# Fitting an antibody Fv to a DinB family protein

This site poses a problem of mixed chemistry. Aromatic and aliphatic side chains lie among charged and polar ones, spread over helices, loops and a short stretch of strand. A binder has to cover oily surface without stranding polar groups away from water. The target is a DinB family protein from Flavobacteriaceae, possibly one domain of it, and the binder is an antibody Fv.

Target sequence: MKKFILTIIIFLISWNSFSQESDYLEAFLKKWDNSKEYLLDIAELMPEEYYSFKPTERQLSFSGQLEHINQNMTWINSDYIQQNKELDKTEFPTIKADIIKEISKSFDLVSENVKNLSDEKLKQKMSFFSGEMNLLQILNLIQDHVTHHRGQLIVYLNLKGIEPPPYRGW

Starting design: VH: EVKLVESGGGLVKPGGSLKLSCAASGFTSLMYLLSWIRQTPEKRLEWVATIFEEFGSKYYPDSVKGRFTISKDNARNTLYLQMSSLRSGDTALYYCTRKGLPGRRRQVWGQGTTVTVSS VL: DVLMTQTPLSLPVSLGDQASISCRSSQSPPEDQVYLAMEWYLQKPGQSPKLLIYKLFLRASGVPDRFSGSGSGTDFTLKISRVEAEDLGVYYCFQRHNPDRTFGSGTKLEIK

Structure prediction before any mutation:
């Protein structure tokens, strides 16, 4: 009787710990999917003739910003999340429709690789360019990077007189 | 094709200053990692400076920290190395390099520019 | 600071021989990240160094399959299964242990 009750308590404690880490990944993936659709909405709204637009000479063009977002997530996914030992690099497209498809694929690949991460993997310490970080911190970084550059692109739309899409950063 | 061309090397006395330039040509994508690497007369390769384009952060080994500054000019597609308080141990052939991300399988090295620190 | 020690410093070979070059690091990156840290370079006379191997064992574009990299922890090896004349020069290992980037001392591959 007491041994069975102790076994049940241990299972309940273990279950609760697993649920907490599942909640973090669920929140990350929810926001990541919203970030994807938000960026794709911005990319669709900008007319293709404005993809070369730069607010100032030292800032990236609209397409350059999209490429930059895509390169960051592709790099992090390949090197730190998936740890892919074989990489087949393709050039970033120049045509609006192809750019939108490429970005969509890159977001989806990150989602696929993130959804099955374990607690141990999230706490894994890694040598990163900014110093030692764990995978949790790196996931925060890629989410922040998308948000940072997406916020800049809202200004690009406004400068061209285009109404930005509704906020969906949750 | 990306090409890197270094310039600005020369003869300088100990304690002097020199600014190296690295002009990039033929690239159309964003660069992630730009470095200066030097080759000593003994043929050793030594890392000197890196700028991580993504974050703008700069990294140096202790041997040059505080004396050398890496920077880039995006409008001119040019990487710089400002060197000060030069020592005889800084005598080397200075290369600039670029590692493309993701994958890093493509690297570009310049031809190098020679710095000689001599009394 | 990370120190990289290569052996041998000079490696005389006949064409067609197998060659093996060792590299030892004074520090290891986190075990699961070792493969990100390791590269091999060849410098031919009068040329800039050229990347051969990255991510420990991946061949750079245009590098023949006779080149292979391996290793773990602090010990790394570059192998050439059949040495050709175009393979002669100085080989350098490289380790990135952020922020540090360290090259090995070099190994001269030369004809007997």
């Amino acid at each position: 009787m007491k041994k069975f009750i102790l076994t049940i308590i241990i299972f309940l404690i273990s279950w609760n710990s697993f649920s907490q880490e599942s909640d973090y990944l669920e929140a990350f993936l929810k926001k990541w999917d919203n970030s994807k659709e938000y960026l794709l909405d911005i990319a669709e709204l900008m007319p293709e003739e404005y993809y070369s637009f730069k607010p100032t000479e030292r800032q990236l063009s609209f397409s350059g910003q999209l490429e930059h977002i895509n390169q960051n997530m592709t790099w992090i996914n390949s090197d730190y999340i998936q740890q892919n030992k074989e990489l087949d690099k393709t050039e970033f497209p120049t045509i609006k429709a192809d750019i939108i498809k490429e970005i969509s694929k890159s977001f989806d690949l990150v989602s696929e690789n993130v959804k099955n991460l374990s607690d141990e993997k999230l706490k894994q310490k890694m040598s990163f360019f900014s110093g030692e970080m764990n995978l949790l911190q790196i996931l925060n970084l890629i989410q922040d990077h998308v948000t940072h550059h997406r916020g800049q692109l809202i200004v690009y739309l406004n400068l061209k007189g285009i109404e930005p899409p509704p906020y969906r950063g949750w | 094709e990306v090409k890197l061309v270094e310039s600005g090397g020369g003869l300088v006395k100990p304690g002097g200053s020199l600014k190296l330039s690295c002009a990039a040509s033929g690239f159309t994508s964003l660069m992630y990692l730009l470095s200066w690497i030097r080759q000593t007369p003994e043929k050793r390769l030594e890392w000197v400076a890196t700028i991580f384009e993504e974050f703008g952060s700069k990294y140096y080994p202790d041997s040059v920290k505080g004396r050398f500054t890496i920077s880039k000019d995006n409008a001119r597609n040019t990487l710089y190395l400002q060197m000060s308080s030069l020592r005889s141990g800084d005598t080397a052939l200075y290369y600039c390099t670029r590692k493309g991300l993701p994958g890093r399988r493509r690297q570009v090295w310049g031809q190098g520019t020679t710095v000689t620190v001599s009394s | 600071d990370v120190l990289m020690t290569q052996t041998p410093l000079s490696l005389p070979v006949s064409l067609g021989d197998q060659a093996s070059i060792s590299c030892r690091s004074s520090q290891s990156p986190p075990e699961d990240q070792v493969y990100l840290a390791m590269e091999w370079y060849l410098q031919k006379p009068g040329q800039s160094p050229k990347l051969l191997i990255y991510k420990l064992f991946l061949r750079a574009s245009g590098v023949p399959d006779r080149f292979s990299g391996s290793g773990s922890g602090t010990d790394f090896t570059l192998k050439i299964s059949r040495v050709e004349a175009e393979d002669l020069g100085v080989y350098y290992c490289f380790q990135r242990h952020n922020p540090d980037r360290t090259f090995g001392s070099g190994t001269k591959l030369e004809i007997k």

All structures and binding changes here are computed, not measured in the lab. Numbering runs sequentially along each chain rather than following an antibody scheme. Binder residues are marked VH or VL, and unmarked residues belong to the target. Each trial alters the incumbent, the best design so far, and is compared with it.

## Trial 1

Do F to S at VH position 55 and R to Y at VH position 105 reduce the binder's predicted affinity?

Yes, it seems to fall sharply. In the starting design, VH F55 in CDR-H2 packs against F128, while VH R105 in CDR-H3 only grazes L87 and K89. The variant has no reliable pose, so its contacts are unknown. Losing the aromatic contact is a plausible cause, though the substitutions are not tested separately.

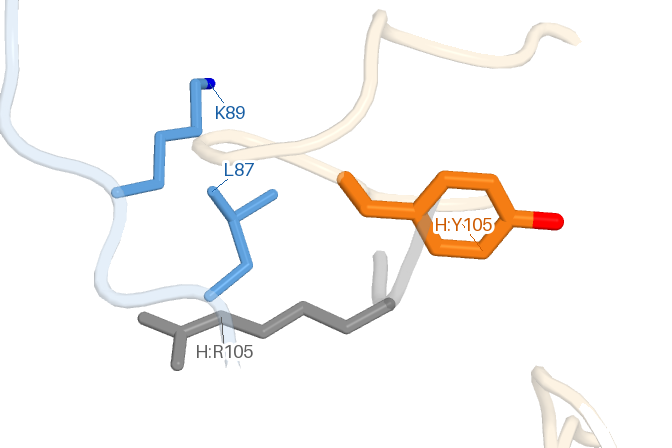
VH R to Y at position 105 near L87 and K89, with the variant overlaid on the earlier pose (old side chain gray, new orange, target residues blue). The close-ups each come from a single predicted structure, whose polar contacts are dashed; only those that persist from model to model count as bonds in the text.

## Trial 2

Classify the effect of Y to S at VH position 32 and F to W at VL position 57: enhancing, neutral or detrimental?

Neutral, by prediction, so the incumbent stays. VH position 32 has no consistent target contact with either residue. In CDR-L2, VL W57 rests on K85 as VL F57 does. Either ring can lie along a lysine's hydrocarbon stem, and the larger one brings no evident advantage.

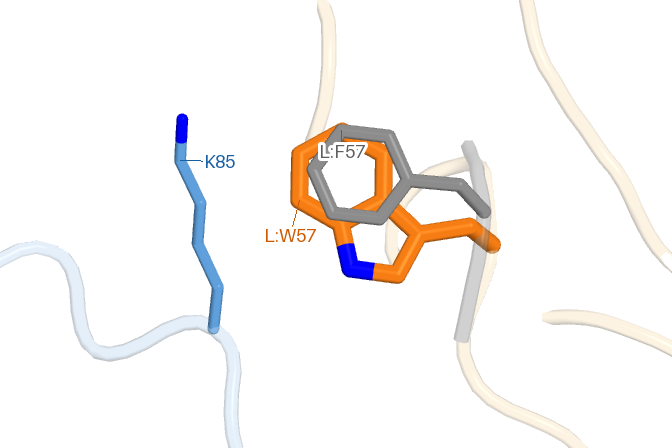
VL F to W at position 57, beside K85.

## Trial 3

How would you describe the impact on binding of L to N at VH position 33 and F to I at VH position 55?

Strongly negative, the model suggests. VH L33 and VH F55 cover the neighboring loop rings F129 and F128, respectively, and the variant cannot be placed with confidence. A polar amide and a branched aliphatic side chain may suit this aromatic patch poorly, but either could be responsible.

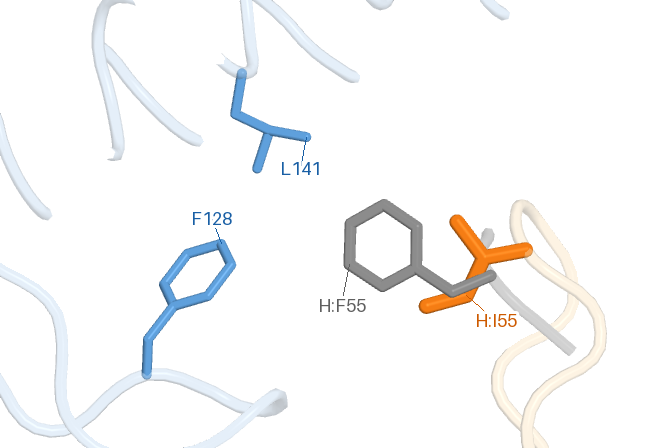
VH F to I at position 55 near F128 and L141, with the variant overlaid on the earlier pose.

## Trial 4

Do F to Y at VH position 52 and L to Y at VL position 36 weaken predicted binding?

Yes, and by a wide margin. VH F52 spans W75 and F129, whereas VH Y52 keeps only F129. VL Y36 hydrogen-bonds to the D79 backbone and reaches Q83, but gives up the leucine's contact with Y80. VL Y35 also loses its bond to that backbone, and VH L33 leaves F129. The larger, more polar side chains may disturb a close fit.

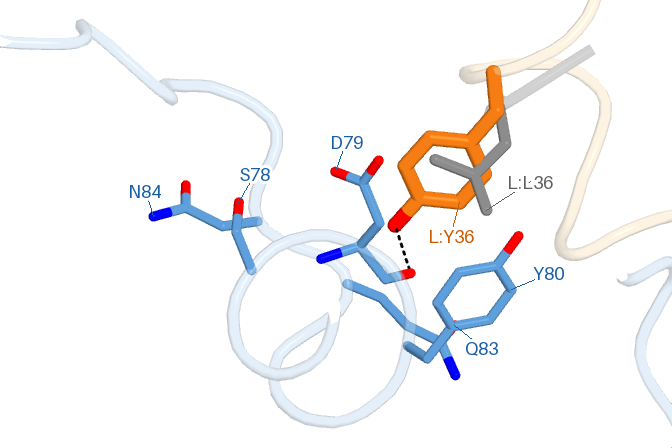
VL L to Y at position 36, among S78, D79, Y80, Q83 and N84.

## Trial 5

Are S to E at VH position 29 and Q to T at VL position 33 enhancing, neutral or detrimental?

Neutral in the model, and neither is kept. VH position 29 stays at the margin, brushing Q71. VL T33 preserves the glutamine's packing on M126 and adds a hydrogen bond to the S127 backbone. That bond may simply repay the cost of shedding water.

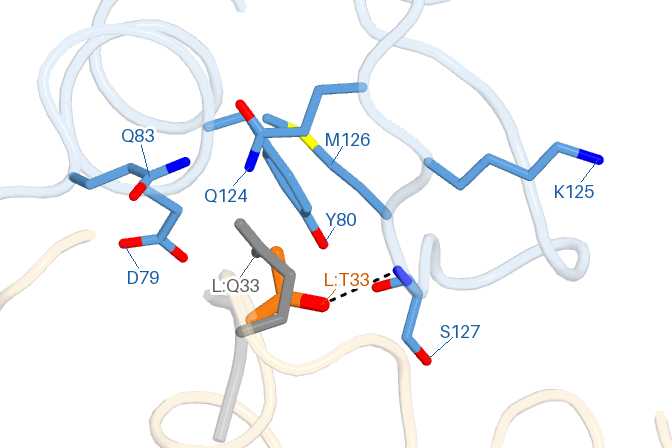
VL Q to T at position 33, with M126, S127 and nearby target residues.

## Trial 6

What is the impact on binding of D to A at VL position 32 and Q to Y at VL position 33?

Positive, according to the prediction, and this variant becomes the incumbent. In CDR-L1, VL A32 packs on Q124 where the aspartate made a hydrogen bond. VL Y33 gives up the glutamine's M126 contact and has no stable partner in this model. Elsewhere, VH F55 gains W75 and F129, while VL N98 loses its bond to the F128 backbone. Better seating on the aromatic patch may contribute, but the local contacts do not explain the gain.

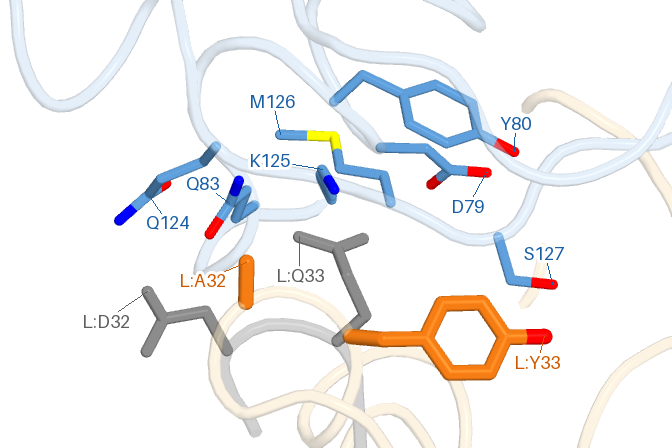
VL D to A at position 32 and Q to Y at position 33, with Y80, Q83, Q124 and M126.

## Trial 7

Do L to Y at VH position 30 and Y to R at VL position 35 reduce predicted affinity?

Yes, it seems to decrease. VH Y30 keeps the leucine's contact with H68 and adds L60. VL R35 packs on N84, where the tyrosine lightly touches Q83 and N84. The contacts offer no clear reason for the decline, though a positive charge near K85 could be unfavorable.

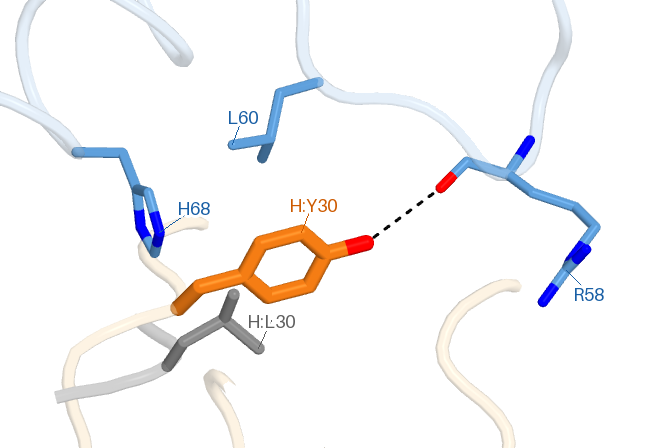
VH L to Y at position 30, near R58, L60 and H68.

## Trial 8

Classify T to H at VH position 28 together with R to F at VH position 104: enhancing, neutral or detrimental?

Enhancing, as modelled, and both substitutions pass into the new incumbent. VH H28 just reaches L60, where the threonine has no lasting contact. In CDR-H3, VH F104 trades the arginine's salt bridge with D79 for packing on F129. Covering that ring may be worth more than the ion pair, especially as VL K55 still pairs with D79, though the histidine's share is unknown.

In this design VL Y33 is also well seated. It packs against Y80, Q83, Q124, K125 and M126, and hydrogen-bonds to Q83, Q124 and the Y80 backbone.

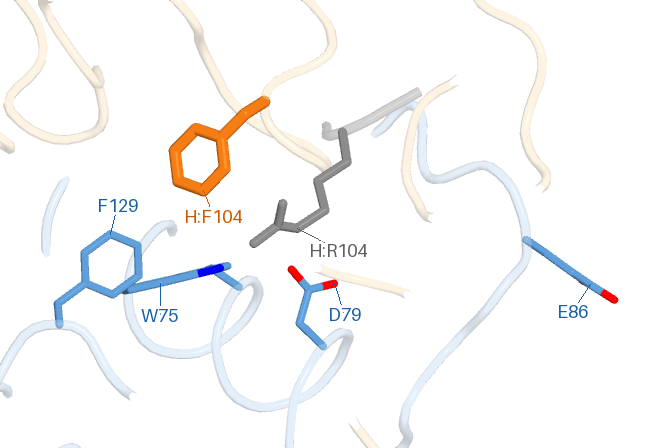
VH R to F at position 104, with W75, D79, E86 and F129.

## Trial 9

How would you describe the impact of M to L at VH position 31 and L to N at VL position 58?

Negative, the model indicates. VH L31 keeps the methionine's contacts with Q71 and W75 and adds H68 and N72. However, VL N58 scarcely reaches K85, on which the leucine packs, and VH F104 leaves F129. The added contacts seem not to make up for the lost nonpolar packing.

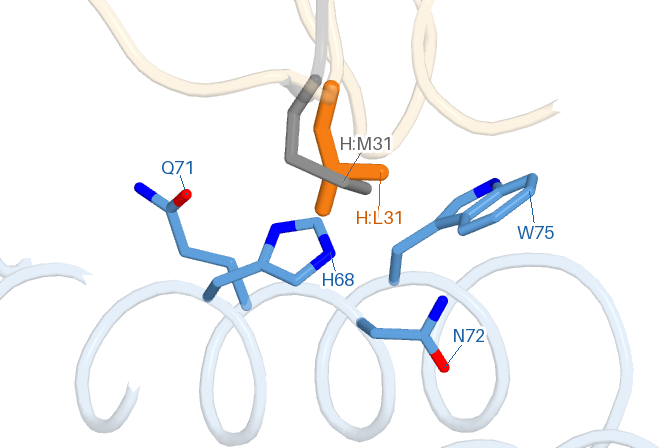
VH M to L at position 31, against H68, Q71, N72 and W75.

## Trial 10

Do K to A at VL position 55 and F to Q at VL position 57 lower predicted affinity?

Yes, it appears to drop. VL A55 cannot replace the lysine's salt bridge with D79, and VL Q57 only skims K85, where the ring lay against it. VH F104 also slips off F129. CDR-L2 probably benefits from charge pairing, nonpolar cover or both.

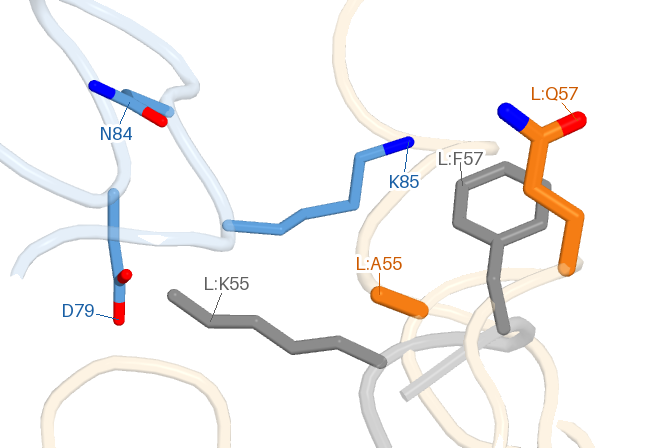
VL K to A at position 55 and F to Q at position 57, near D79, N84 and K85.

## Trial 11

Are L to T at VH position 101 and E to L at VL position 31 enhancing, neutral or detrimental?

Severely detrimental, by prediction. VH L101 packs on W75, but the shorter, more polar VH T101 merely brushes Q71. VL position 31 makes no steady contact either way, although nearby VL Y33 loses K125 and M126. Uncovering part of W75 could be costly, as could an indirect shift in CDR-L1.

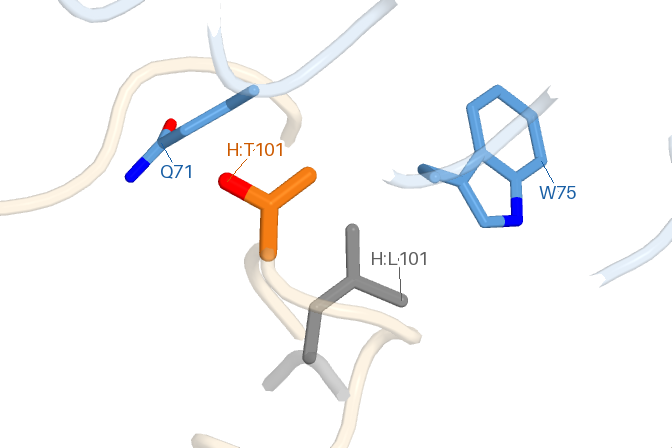
VH L to T at position 101, near Q71 and W75.

## Trial 12

What impact do F to L at VH position 55 and Y to I at VL position 33 have on binding?

A negative one is predicted. VH L55 still covers F128, F129 and L141 but no longer reaches W75. VL I33 packs only on M126 and S127, and lacks the hydroxyl and ring that engage Y80, Q83 and Q124. Hydrophobicity alone seems insufficient to replace this pair of aromatics.

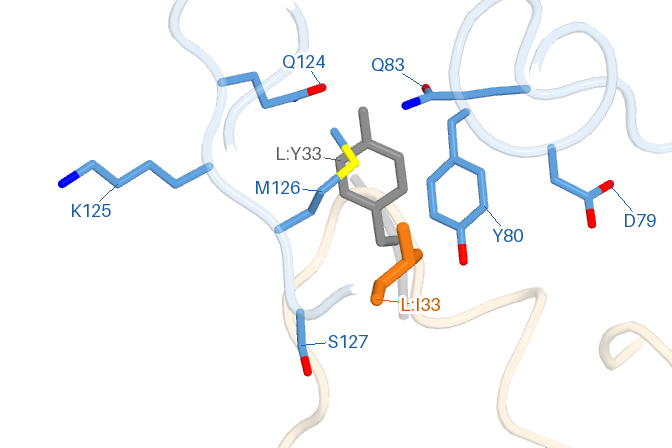
VL Y to I at position 33, with Y80, Q83, Q124, M126 and S127.

## Trial 13

Do Y to R at VL position 33 and L to R at VL position 36 reduce predicted affinity?

Yes, it seems to fall steeply. Of the tyrosine's partners, VL R33 retains only M126. VL R36 bonds to the D79 backbone, forms no salt bridge and loses the leucine's contact with Y80. Flexible, charged side chains are probably poor replacements for the packing around that ring.

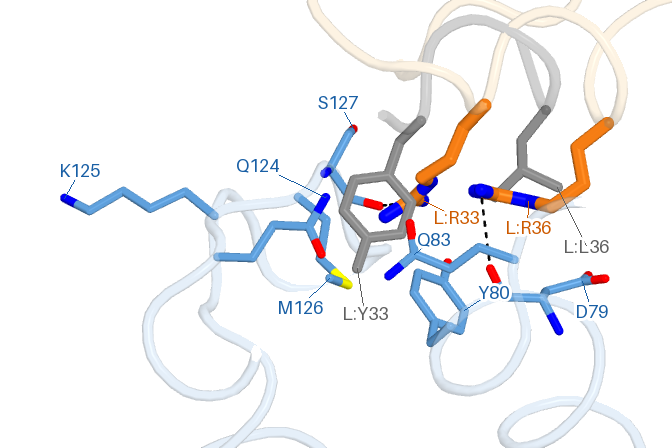
VL Y to R at position 33 and L to R at position 36, with D79, Y80, Q83 and M126.

## Trial 14

Classify Y to W at VL position 33 with L to M at VL position 58: enhancing, neutral or detrimental?

Detrimental in the model. VL W33 preserves most of the packing and bonds to the K125 backbone, but the tyrosine's hydrogen bonds are gone. VL M58 keeps K85 and adds E86. With packing largely intact, the missing polar links are a reasonable suspect.

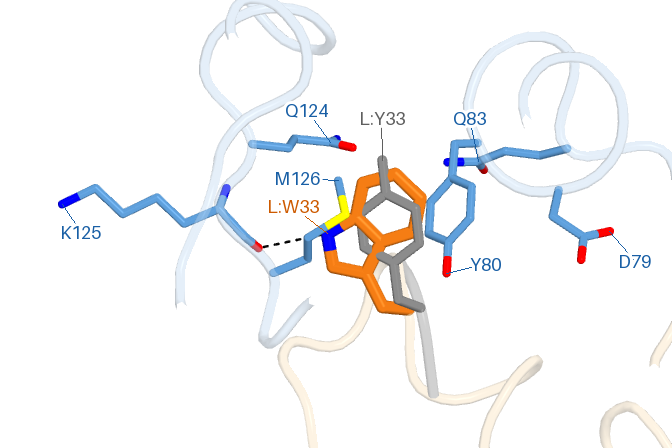
VL Y to W at position 33, among Y80, Q83, Q124, K125 and M126.

## Trial 15

How would you describe the impact of F to S at VH position 55 and K to F at VL position 55?

Strongly negative, as computed. The binder adopts a different pose, in which VH S55 hydrogen-bonds to E132 instead of covering W75, F128, F129 and L141. VL F55 loses the D79 salt bridge and finds no regular partner. Removing a hydrophobic anchor and an ion pair together may leave too little to hold the original orientation.

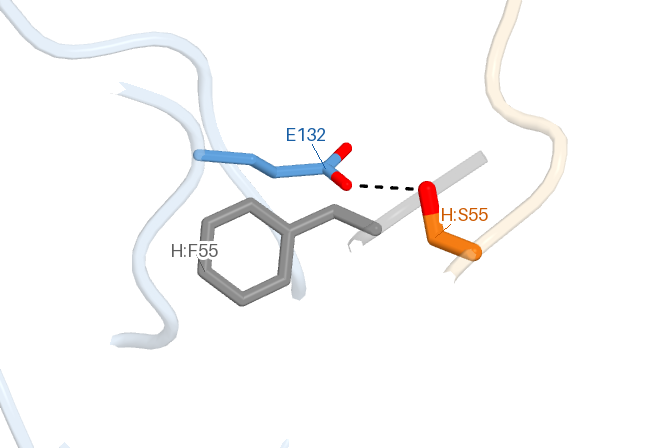
VH F to S at position 55 near E132, with the old binder overlaid on the new pose.

## Trial 16

Do L to N at VL position 36 and H to L at VL position 97 weaken predicted binding?

Yes, it seems to weaken. VL N36 exchanges packing on D79 and Y80 for a bond to the D79 backbone, and VH F104 loses F129. VL position 97 only grazes S127 with either residue. As with tyrosine and arginine at VL position 36, the backbone bond apparently fails to compensate for leaving Y80.

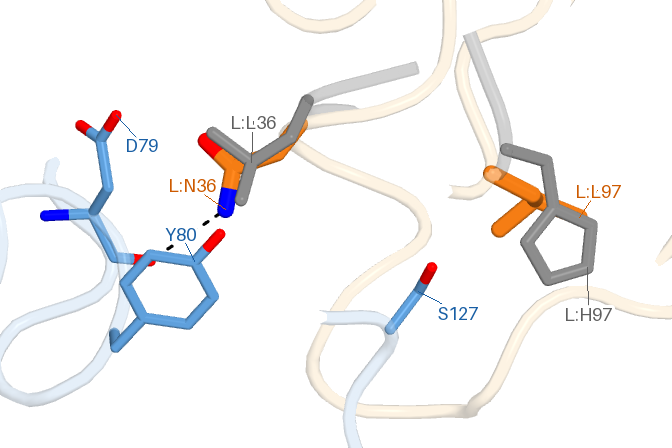
VL L to N at position 36 and H to L at position 97, with D79, Y80 and S127.

## The resulting design

The best design overall comes from trial 8. It carries D to A at VL position 32, Q to Y at VL position 33, T to H at VH position 28 and R to F at VH position 104. Its predicted binding is far better than the starting design's, although the modelled interface is only moderately confident.

Final design: VH: EVKLVESGGGLVKPGGSLKLSCAASGFHSLMYLLSWIRQTPEKRLEWVATIFEEFGSKYYPDSVKGRFTISKDNARNTLYLQMSSLRSGDTALYYCTRKGLPGFRRQVWGQGTTVTVSS VL: DVLMTQTPLSLPVSLGDQASISCRSSQSPPEAYVYLAMEWYLQKPGQSPKLLIYKLFLRASGVPDRFSGSGSGTDFTLKISRVEAEDLGVYYCFQRHNPDRTFGSGTKLEIK

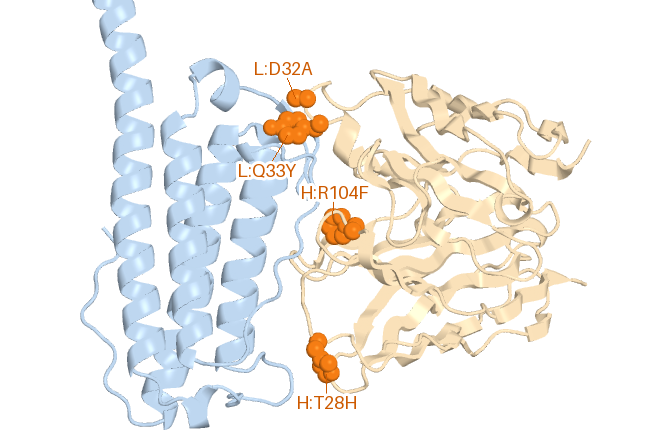
The whole final complex, with the target pale blue, the binder pale orange and side chains that differ from the start as orange spheres.

## What this target wants from a binder

Because the substitutions come in pairs, preferences at single positions remain inferences. The predictions favor generous nonpolar cover of W75, F128, F129 and L141, supplied by phenylalanines at VH positions 52, 55 and 104 and leucine at VH position 101. Beside this patch, VH E54 hydrogen-bonds to H68, N72 and H145 and is never varied.

On the VL side, they favor tyrosine at position 33, which combines packing with hydrogen bonds around Y80, Q83 and Q124, next to a small alanine at position 32. They also favor leucine at position 36 against Y80, lysine at position 55 opposite D79, and an aromatic at position 57 with leucine at position 58 along K85.

The predictions argue against replacing the phenylalanine at VH position 55 with a smaller side chain, putting polar residues at VH position 101 or VL position 36, and leaving D79 without a charged partner. Extra contacts are not enough on their own, particularly when they come at the expense of packing on the target's aromatic rings.